Single-residue variants of a nanobody against an MxaD family protein

The surface covered by the nanobody lay across several loops, the adjoining strand segments and one face of a helix in an MxaD family protein from Alphaproteobacteria. The loops were rich in glycine and proline and offered exposed backbone for hydrogen bonding, while the helix presented mostly small nonpolar residues. All structures and effects described here were computed from models of the binding interface, and none was measured.

Target sequence: MAQVSRSVALRAAPEAVWSVIGGFQALPGWHPAVESSYREDIDGVEHRRLGLKGGGEIVERSLGGDAHSYGYAIVSGPLPVADYVSTLTVAPAGSGSVVVWTSAFTPAAEGAEAVIAGVYEAGLAALAARF

Starting nanobody (VHH, 122 residues): DVQLVESGGGLVQPGGSLRLSCAASGFTFSLSVMGWFRQAPGKEREFIGAISLALELKFYAVSVKGRFTISRDNSKNTLYLQMNSLRPEDTAVYYCAAVVYDYSRNKHFQYWGQGTLVTVSS

Predicted starting complex, target first:
């Protein structure tokens, strides 16, 4: 079982950051690798079908959330992980925020941790550039 | 059958440059995660960098960031590793690897090339 965690400090208040990233279907609006997100409800549970910039899809199941966090699991897709669960959190940090993106998973290939870390780093860098 | 064939290794002086190629066949190149690894004699295999072609994102180990660049030519199904500012500690056999995702099985399979030797020496 592997774990990956990345974070970024932002000057914006938690509510302002969450208004951009907190929607379960919001990824295309902020993550550079995601082109589209479509909601699917399966057995009463929200899923997101992500269209990827280079082609292909990731399907993810919501694990629910609170005011400034949510969890999700990967149902299918080309990222080299199994049993993947993750949280995205915005917390207060001084007058600004820290965004924390964390997961636990079984690597499905050598190098999987680096791939997941890079996905988080790309998204968090885009947030740093925006805020 | 999945095949990965590395080429472009050789002897180069410190500070020099070299470009490795990995010709790929037998899978959907655009939906794969491809990477470079290296193994020096007596050491464990080390991750160098990867590209997720589906995400169009590249990732690098700290030891090579800023010196090595991964690129691709989709018309030739070929992955490249441009290595600049080479150092003696970069001496290793360099391997191309691919992770192929099978949507019908929801399963990942990893494949390896045979490697190409890079020697950085005066």
């Amino acid at each position: 079982m592997a774990q990956v965690s990345r974070s970024v400090a932002l000057r914006a208040a938690p509510e302002a950051v969450w208004s951009v990233i907190g929607g379960f279907q919001a990824l295309p609006g902020w993550h550079p690798a995601v082109e589209s997100s479509y909601r699917e409800d399966i057995d009463g549970v929200e899923h997101r079908r992500l269209g990827l910039k280079g082609g292909g899809e990731i399907v993810e199941r919501s694990l629910g959330g609170d005011a400034h966090s949510y969890g999700y699991a990967i149902v299918s897709g080309p990222l080299p992980v199994a049993d993947y669960v993750s949280t995205l959190t915005v917390a207060p940090a001084g007058s600004g925020s820290v965004v924390v993106w964390t997961s636990a998973f079984t690597p499905a290939a050598e190098g999987a941790e680096a791939v997941i870390a890079g996905v988080y780093e790309a998204g968090l860098a885009a947030l740093a550039a925006r805020f | 059958d999945v095949q990965l064939v590395e080429s472009g290794g050789g002897l180069v002086q410190p500070g020099g440059s070299l470009r490795l190629s990995c010709a790929a066949s037998g899978f959907t190149f655009s939906l794969s995660v491809m990477g470079w690894f290296r193994q020096a004699p007596g050491k464990e295999r080390e991750f160098i960098g990867a590209i997720s072609l589906a995400l169009e994102l590249k990732f690098y180990a700290v030891s090579v960031k800023g010196r090595f660049t991964i690129s691709r030519d989709n018309s030739k199904n070929t992955l490249y590793l441009q290595m600049n500012s080479l150092r003696p500690e970069d001496t290793a056999v360099y391997y191309c690897a691919a992770v192929v995702y099978d949507y019908s099985r929801n399963k990942h399979f990893q494949y390896w090339g045979q490697g190409t030797l890079v020697t950085v020496s005066s």

Residues are numbered sequentially along each chain, without an antibody numbering scheme. In the starting model, the binder's CDR3 ran along target residues V75 to P80 and reached A108 to E110. CDR2 covered target L52 to G54 and part of the helix, and the binder's framework residues F37, R45 and W112 gathered around target E110, with R45 forming a salt bridge. Each round made one swap in the baseline, meaning the best design up to that point.

Round 1 made the swap V33I in CDR1, where valine only grazed target P78 and V115. Predicted binding was improved, and the variant became the baseline. Isoleucine rested against target P80 and V115, suggesting that its extra carbon helped fill a nonpolar gap between the proline-rich loop and the helix.

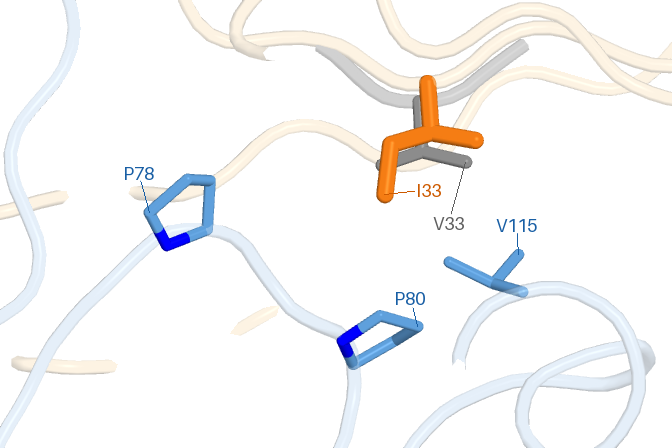
V33I with target P78, P80 and V115, showing the old side chain in gray, the new one in orange and target residues in blue. These views use one predicted model apiece and draw its polar contacts as dashes; the text follows the consensus of the predictions, so the two can differ.

Round 2 tested A54R in CDR2, where the alanine backbone was hydrogen bonded to the backbone of target G54. The swap was predicted to weaken binding greatly and was dropped. The variant could not be placed reliably on the target, so its contacts were unknown. A long, charged side chain may be hard to accommodate where the two backbones approach so closely.

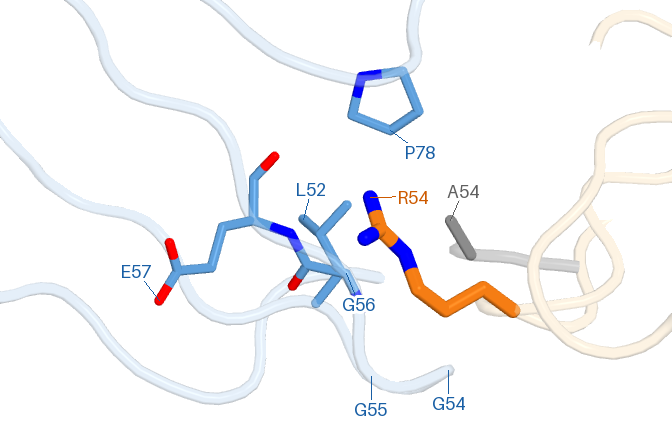
A54R laid onto the earlier design's pose, with target L52, G54 to E57 and P78.

Round 3 introduced Q110L in CDR3. The glutamine lay against target A109 and E110 and hydrogen bonded to the backbone of the latter. This variant fell far short of the baseline in silico. Leucine held no stable contact, and although binder F47 gained target G111, binder I33 lost target V115, N106 lost target S76, and H108 lost its bond to target G77. Removing the amide probably released an anchor that also positioned other parts of the interface.

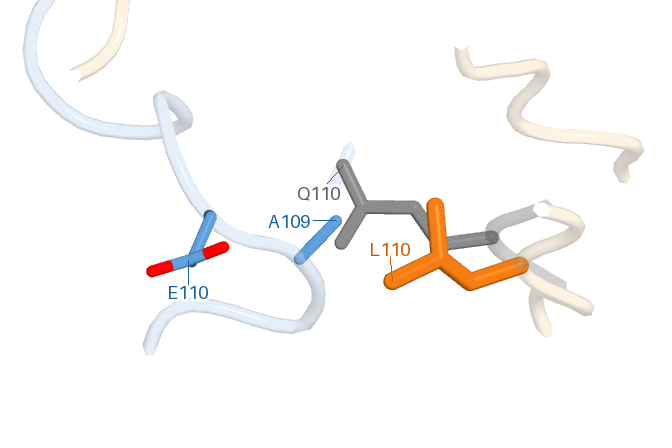
Q110L with target A109 and E110.

In round 4, Y101L replaced a CDR3 tyrosine that lay across target S76, G77 and P78 and hydrogen bonded to the G77 backbone. Predicted binding was sharply reduced. Leucine reached only target G77, and binder Y103 lost its bond to the backbone of target E57, though I33 picked up target L79. This stretch appeared to suit a broad ring with a polar tip, neither of which leucine supplies.

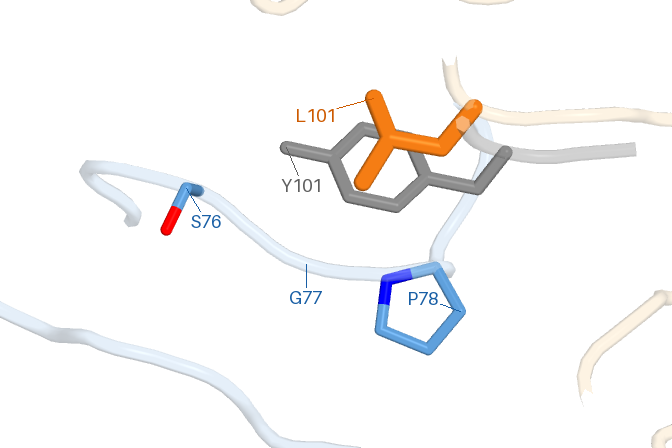
Y101L with target S76, G77 and P78.

Round 5 examined N106M, also in CDR3, where asparagine bonded to the backbone of target V75 and touched S76. Predicted binding was essentially unchanged, and the baseline was retained. Methionine lay against target V75 without the hydrogen bond, so nonpolar contact may have roughly compensated for the lost polar one.

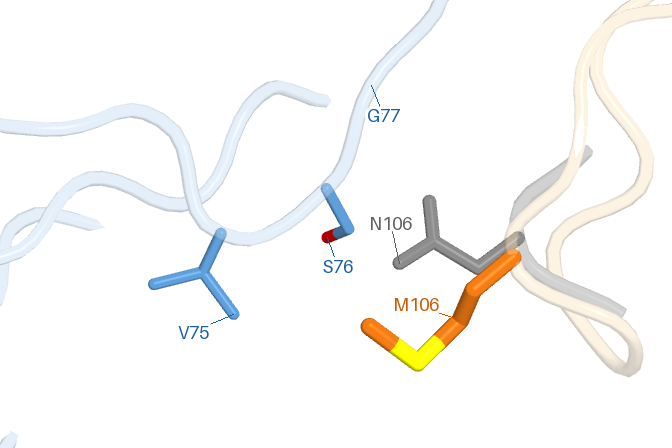
N106M with target V75, S76 and G77.

Round 6 made the swap L57Y in CDR2, where leucine sat on V119 and A122 of the target helix. The variant underperformed by a wide margin in silico. Tyrosine kept target A122 but touched G118 in place of V119. Its flat, hydroxyl-tipped ring probably matched this nonpolar patch less well than the branched leucine did.

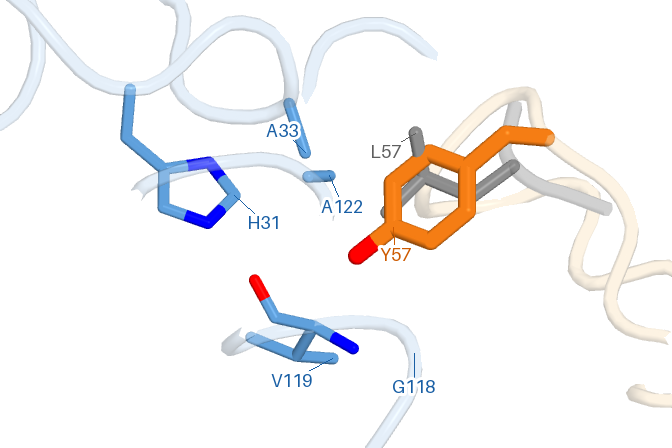
L57Y with target H31, A33, G118, V119 and A122.

Round 7 tested A54V, at the CDR2 alanine whose backbone paired with target G54. The variant performed about as well as the baseline in silico and was not carried forward. Valine preserved the backbone bond and added contacts with target L52 and P78. There seemed to be room for a small branched side chain, in contrast to arginine, but the added contacts brought no clear benefit.

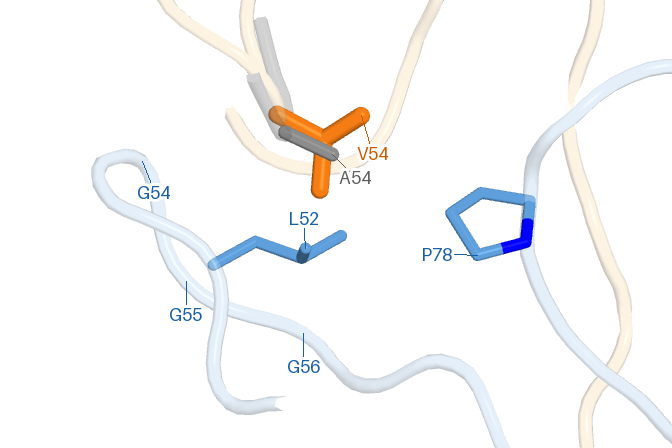
A54V with target L52, G54 to G56 and P78.

In round 8, H108N replaced a CDR3 histidine that, in the baseline, hydrogen bonded to the backbone of target G77, P78 and L79 and lay against P78, L79, P80 and A108. Binding was predicted to weaken substantially. Asparagine kept only the bond to target P78 and the contact with P80, while binder E56 lost target K53 and binder L57 lost target V119. The smaller amide apparently could not reproduce the ring's combination of reach, flat surface and hydrogen bonding.

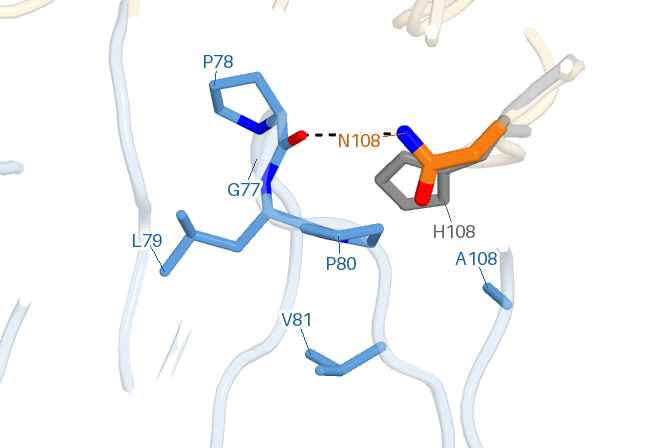
H108N with target G77 to V81 and A108.

Round 9 applied L57V to the CDR2 leucine resting on target V119 and A122. Predicted binding was reduced. Valine made only glancing contact with target A33, G118 and A122, and the neighboring binder residue E56 lost target G54. Although nonpolar and branched, valine was probably too short to sit firmly on the helix.

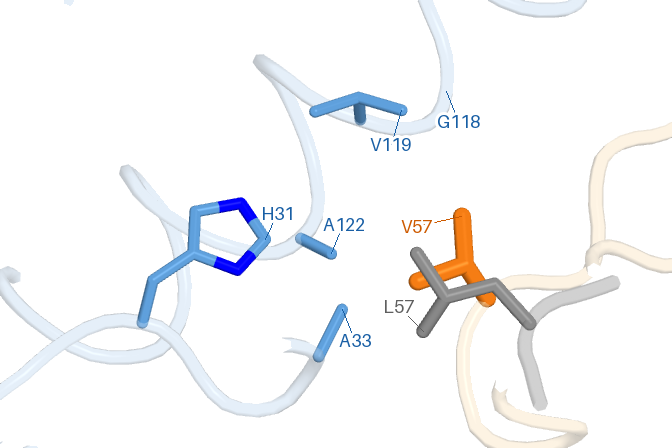
L57V with target H31, A33, G118, V119 and A122.

Round 10 tested L53V at a CDR2 leucine that only brushed target G54. There was no appreciable change in predicted binding, and the baseline stood. Valine made the same marginal contact, consistent with neither side chain contributing much directly to the interface.

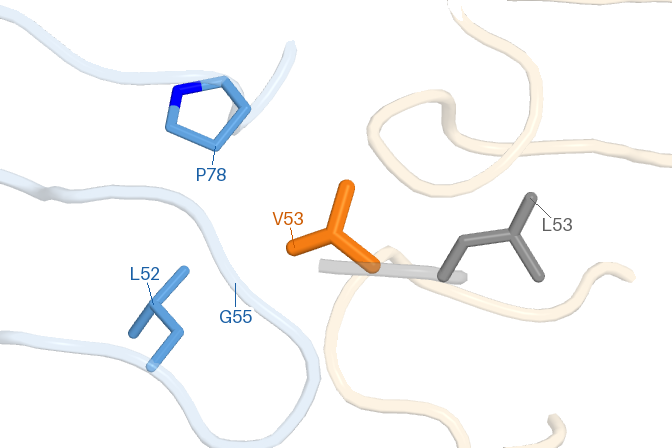
L53V with target L52, G55 and P78.

Round 11 introduced Q110Y, replacing the CDR3 glutamine that contacted target A109 and E110 and bonded to the E110 backbone. Predicted binding was greatly reduced. Tyrosine kept only target A109. Binder F47 again gained target G111, but H108 lost its bond to target G77 and W112 lost target E110. Since both leucine and tyrosine lost the backbone bond, the site probably favored an amide at the reach of glutamine.

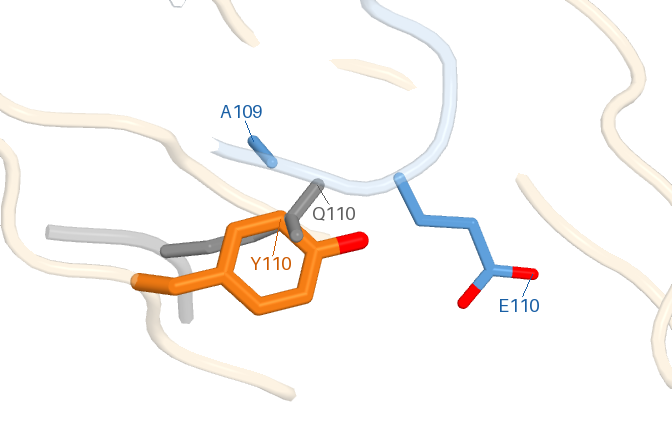
Q110Y with target A109 and E110.

In round 12, L57W put tryptophan in place of the CDR2 leucine on target V119 and A122. The variant underperformed the baseline in silico. Tryptophan contacted target A33 and V119 but not A122, binder E56 lost target K53 and G54, and binder I33 gained target L79. The large ring may have displaced CDR2. It cost less than the smaller tyrosine, however, so shape or polarity probably mattered as well as size.

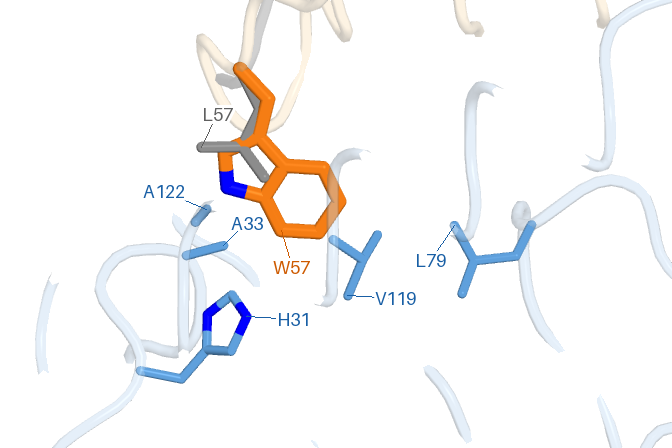
L57W with target H31, A33, L79, V119 and A122.

Round 13 made the swap M34V in CDR1, where methionine had no consistent contact with the target. It was predicted to strengthen binding and joined V33I in the baseline. Valine did not engage the target either, but binder A54 gained a backbone-to-backbone hydrogen bond with target K53. This position usually faces the core of a nanobody, so the effect may have been indirect, through the seating of nearby loops.

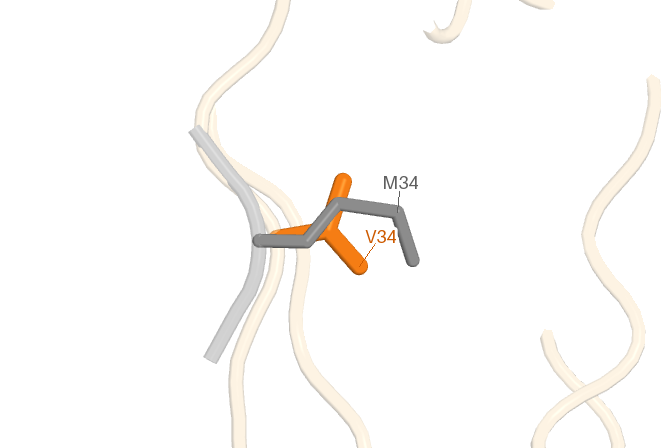
M34V, with no target residue close enough to be drawn.

Round 14 examined L55E in CDR2, where leucine lay against target A33 and L52. The variant strongly underperformed the new baseline in silico. Glutamate found no lasting partner, binder A54 lost its bond to target G54, E56 lost contact with that glycine, and I33 lost target P80. Contacts gained by binder L31, A54 and Y101, with target G55, K53 and S76 respectively, did not compensate. A carboxylate is costly to remove from water and probably could not settle on this nonpolar patch.

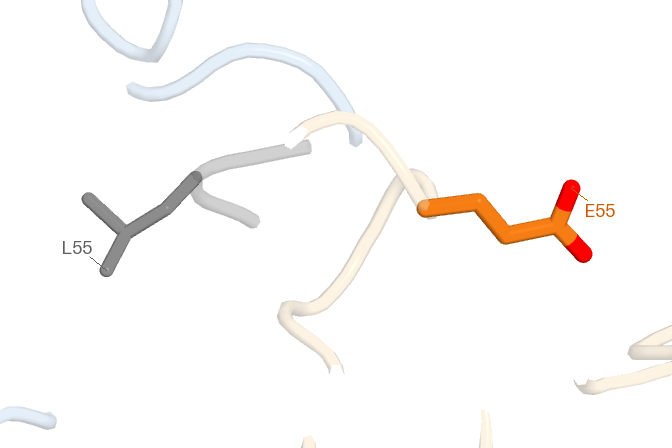
L55E with the old binder laid onto the new pose and no target residue close enough to be drawn.

Round 15 tested L57D at the CDR2 leucine covering target V119 and A122. The swap was predicted to weaken binding. Aspartate only skimmed target G118 and A122, as might be expected of a short, charged residue facing a nonpolar helix. Together with the valine, tyrosine and tryptophan variants, this suggested a preference for an aliphatic side chain of leucine's length.

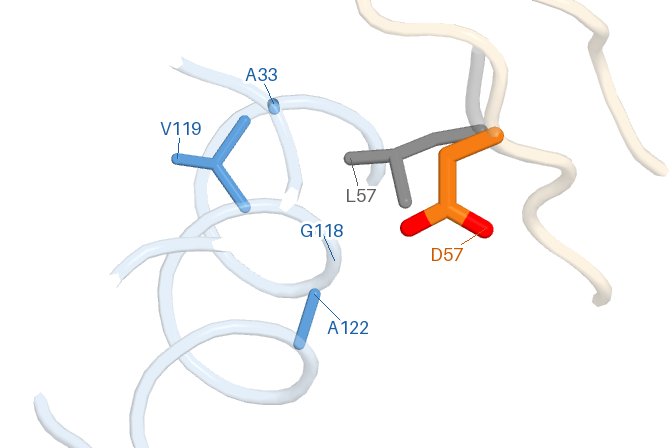
L57D with target A33, G118, V119 and A122.

In round 16, L53G replaced the CDR2 leucine that lightly touched target G54. The variant outperformed the baseline in silico and took its place. Glycine itself remained at the margin of the interface, but binder L31 gained target G55, binder L57 gained target A33, and binder Y103 came to rest against target E57. Binder I33 lost target V115, and A54 lost its bond to target K53. Because valine had made no difference here, the gain may have required the complete removal of the side chain or the backbone freedom of glycine, either of which could let the loops resettle.

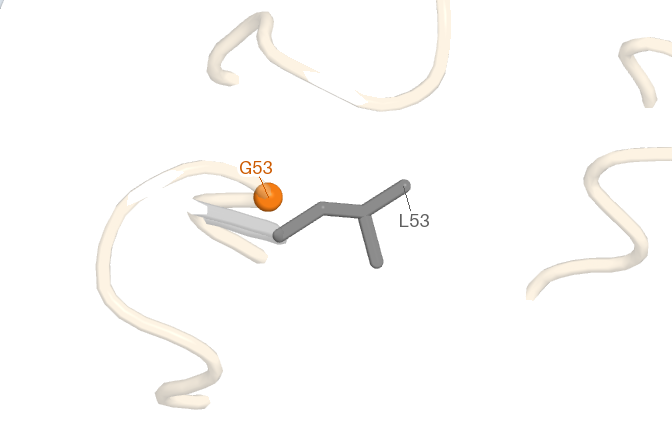
L53G, with no target residue close enough to be drawn.

Round 17 made the swap E56G in CDR2, where glutamate lay against target K53 and G54. Predicted binding stayed about level, and the swap was not kept. Glycine had no persistent contact with the target, which suggested that the glutamate's contacts had contributed little, despite the nearby lysine.

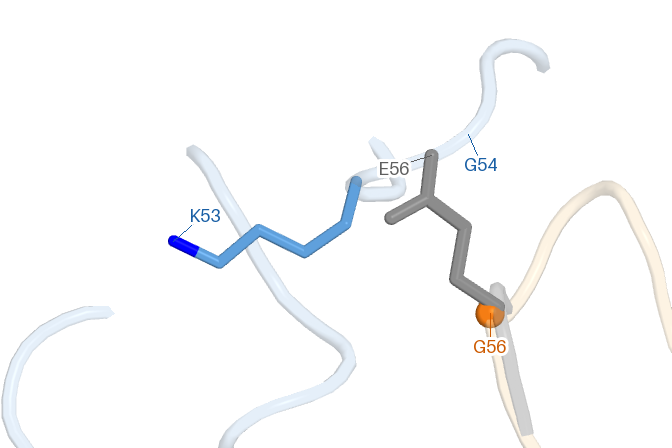
E56G with target K53 and G54.

The best design of the series was the round 16 variant, which carried V33I, M34V and L53G. Its predicted binding was greatly improved over the start, and its interface was modelled with confidence.

Best design: DVQLVESGGGLVQPGGSLRLSCAASGFTFSLSIVGWFRQAPGKEREFIGAISGALELKFYAVSVKGRFTISRDNSKNTLYLQMNSLRPEDTAVYYCAAVVYDYSRNKHFQYWGQGTLVTVSS

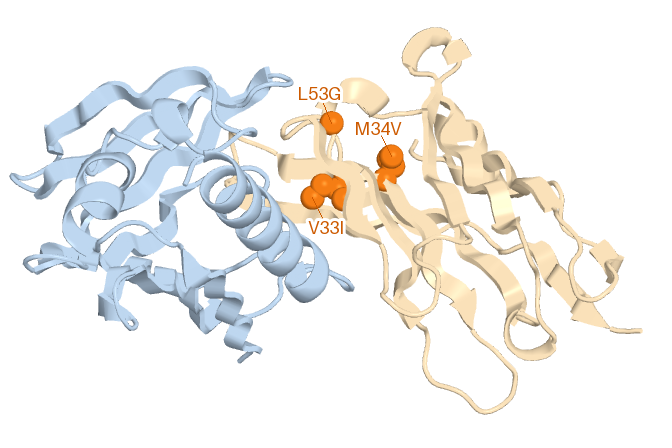
The whole final complex, with the target in pale blue, the binder in pale orange and the side chains that differ from the start as orange spheres.

Overall, the predictions favored a binder whose CDR3 side chains both lay against the target's loops and hydrogen bonded to their backbone. That meant tyrosine at 101 and histidine at 108 along target G77 to P80, and glutamine at 110 beside target A109 and E110. In CDR2 they favored leucine at 55 and 57, on the nonpolar surface formed by target A33, L52, V119 and A122, and a small residue at binder position 54, where the backbones paired. Elsewhere in the binder, isoleucine was preferred to valine at 33, while valine at 34 and glycine at 53 appeared to help indirectly. Binder positions 56 and 106 each tolerated the one alternative tried, and the framework residues around target E110 were not varied. The swaps to avoid, according to the models, were arginine at binder position 54, acidic residues at 55 or 57, shorter or aromatic residues at 57, and replacements at 101, 108 or 110 that gave up hydrogen bonds to the target backbone.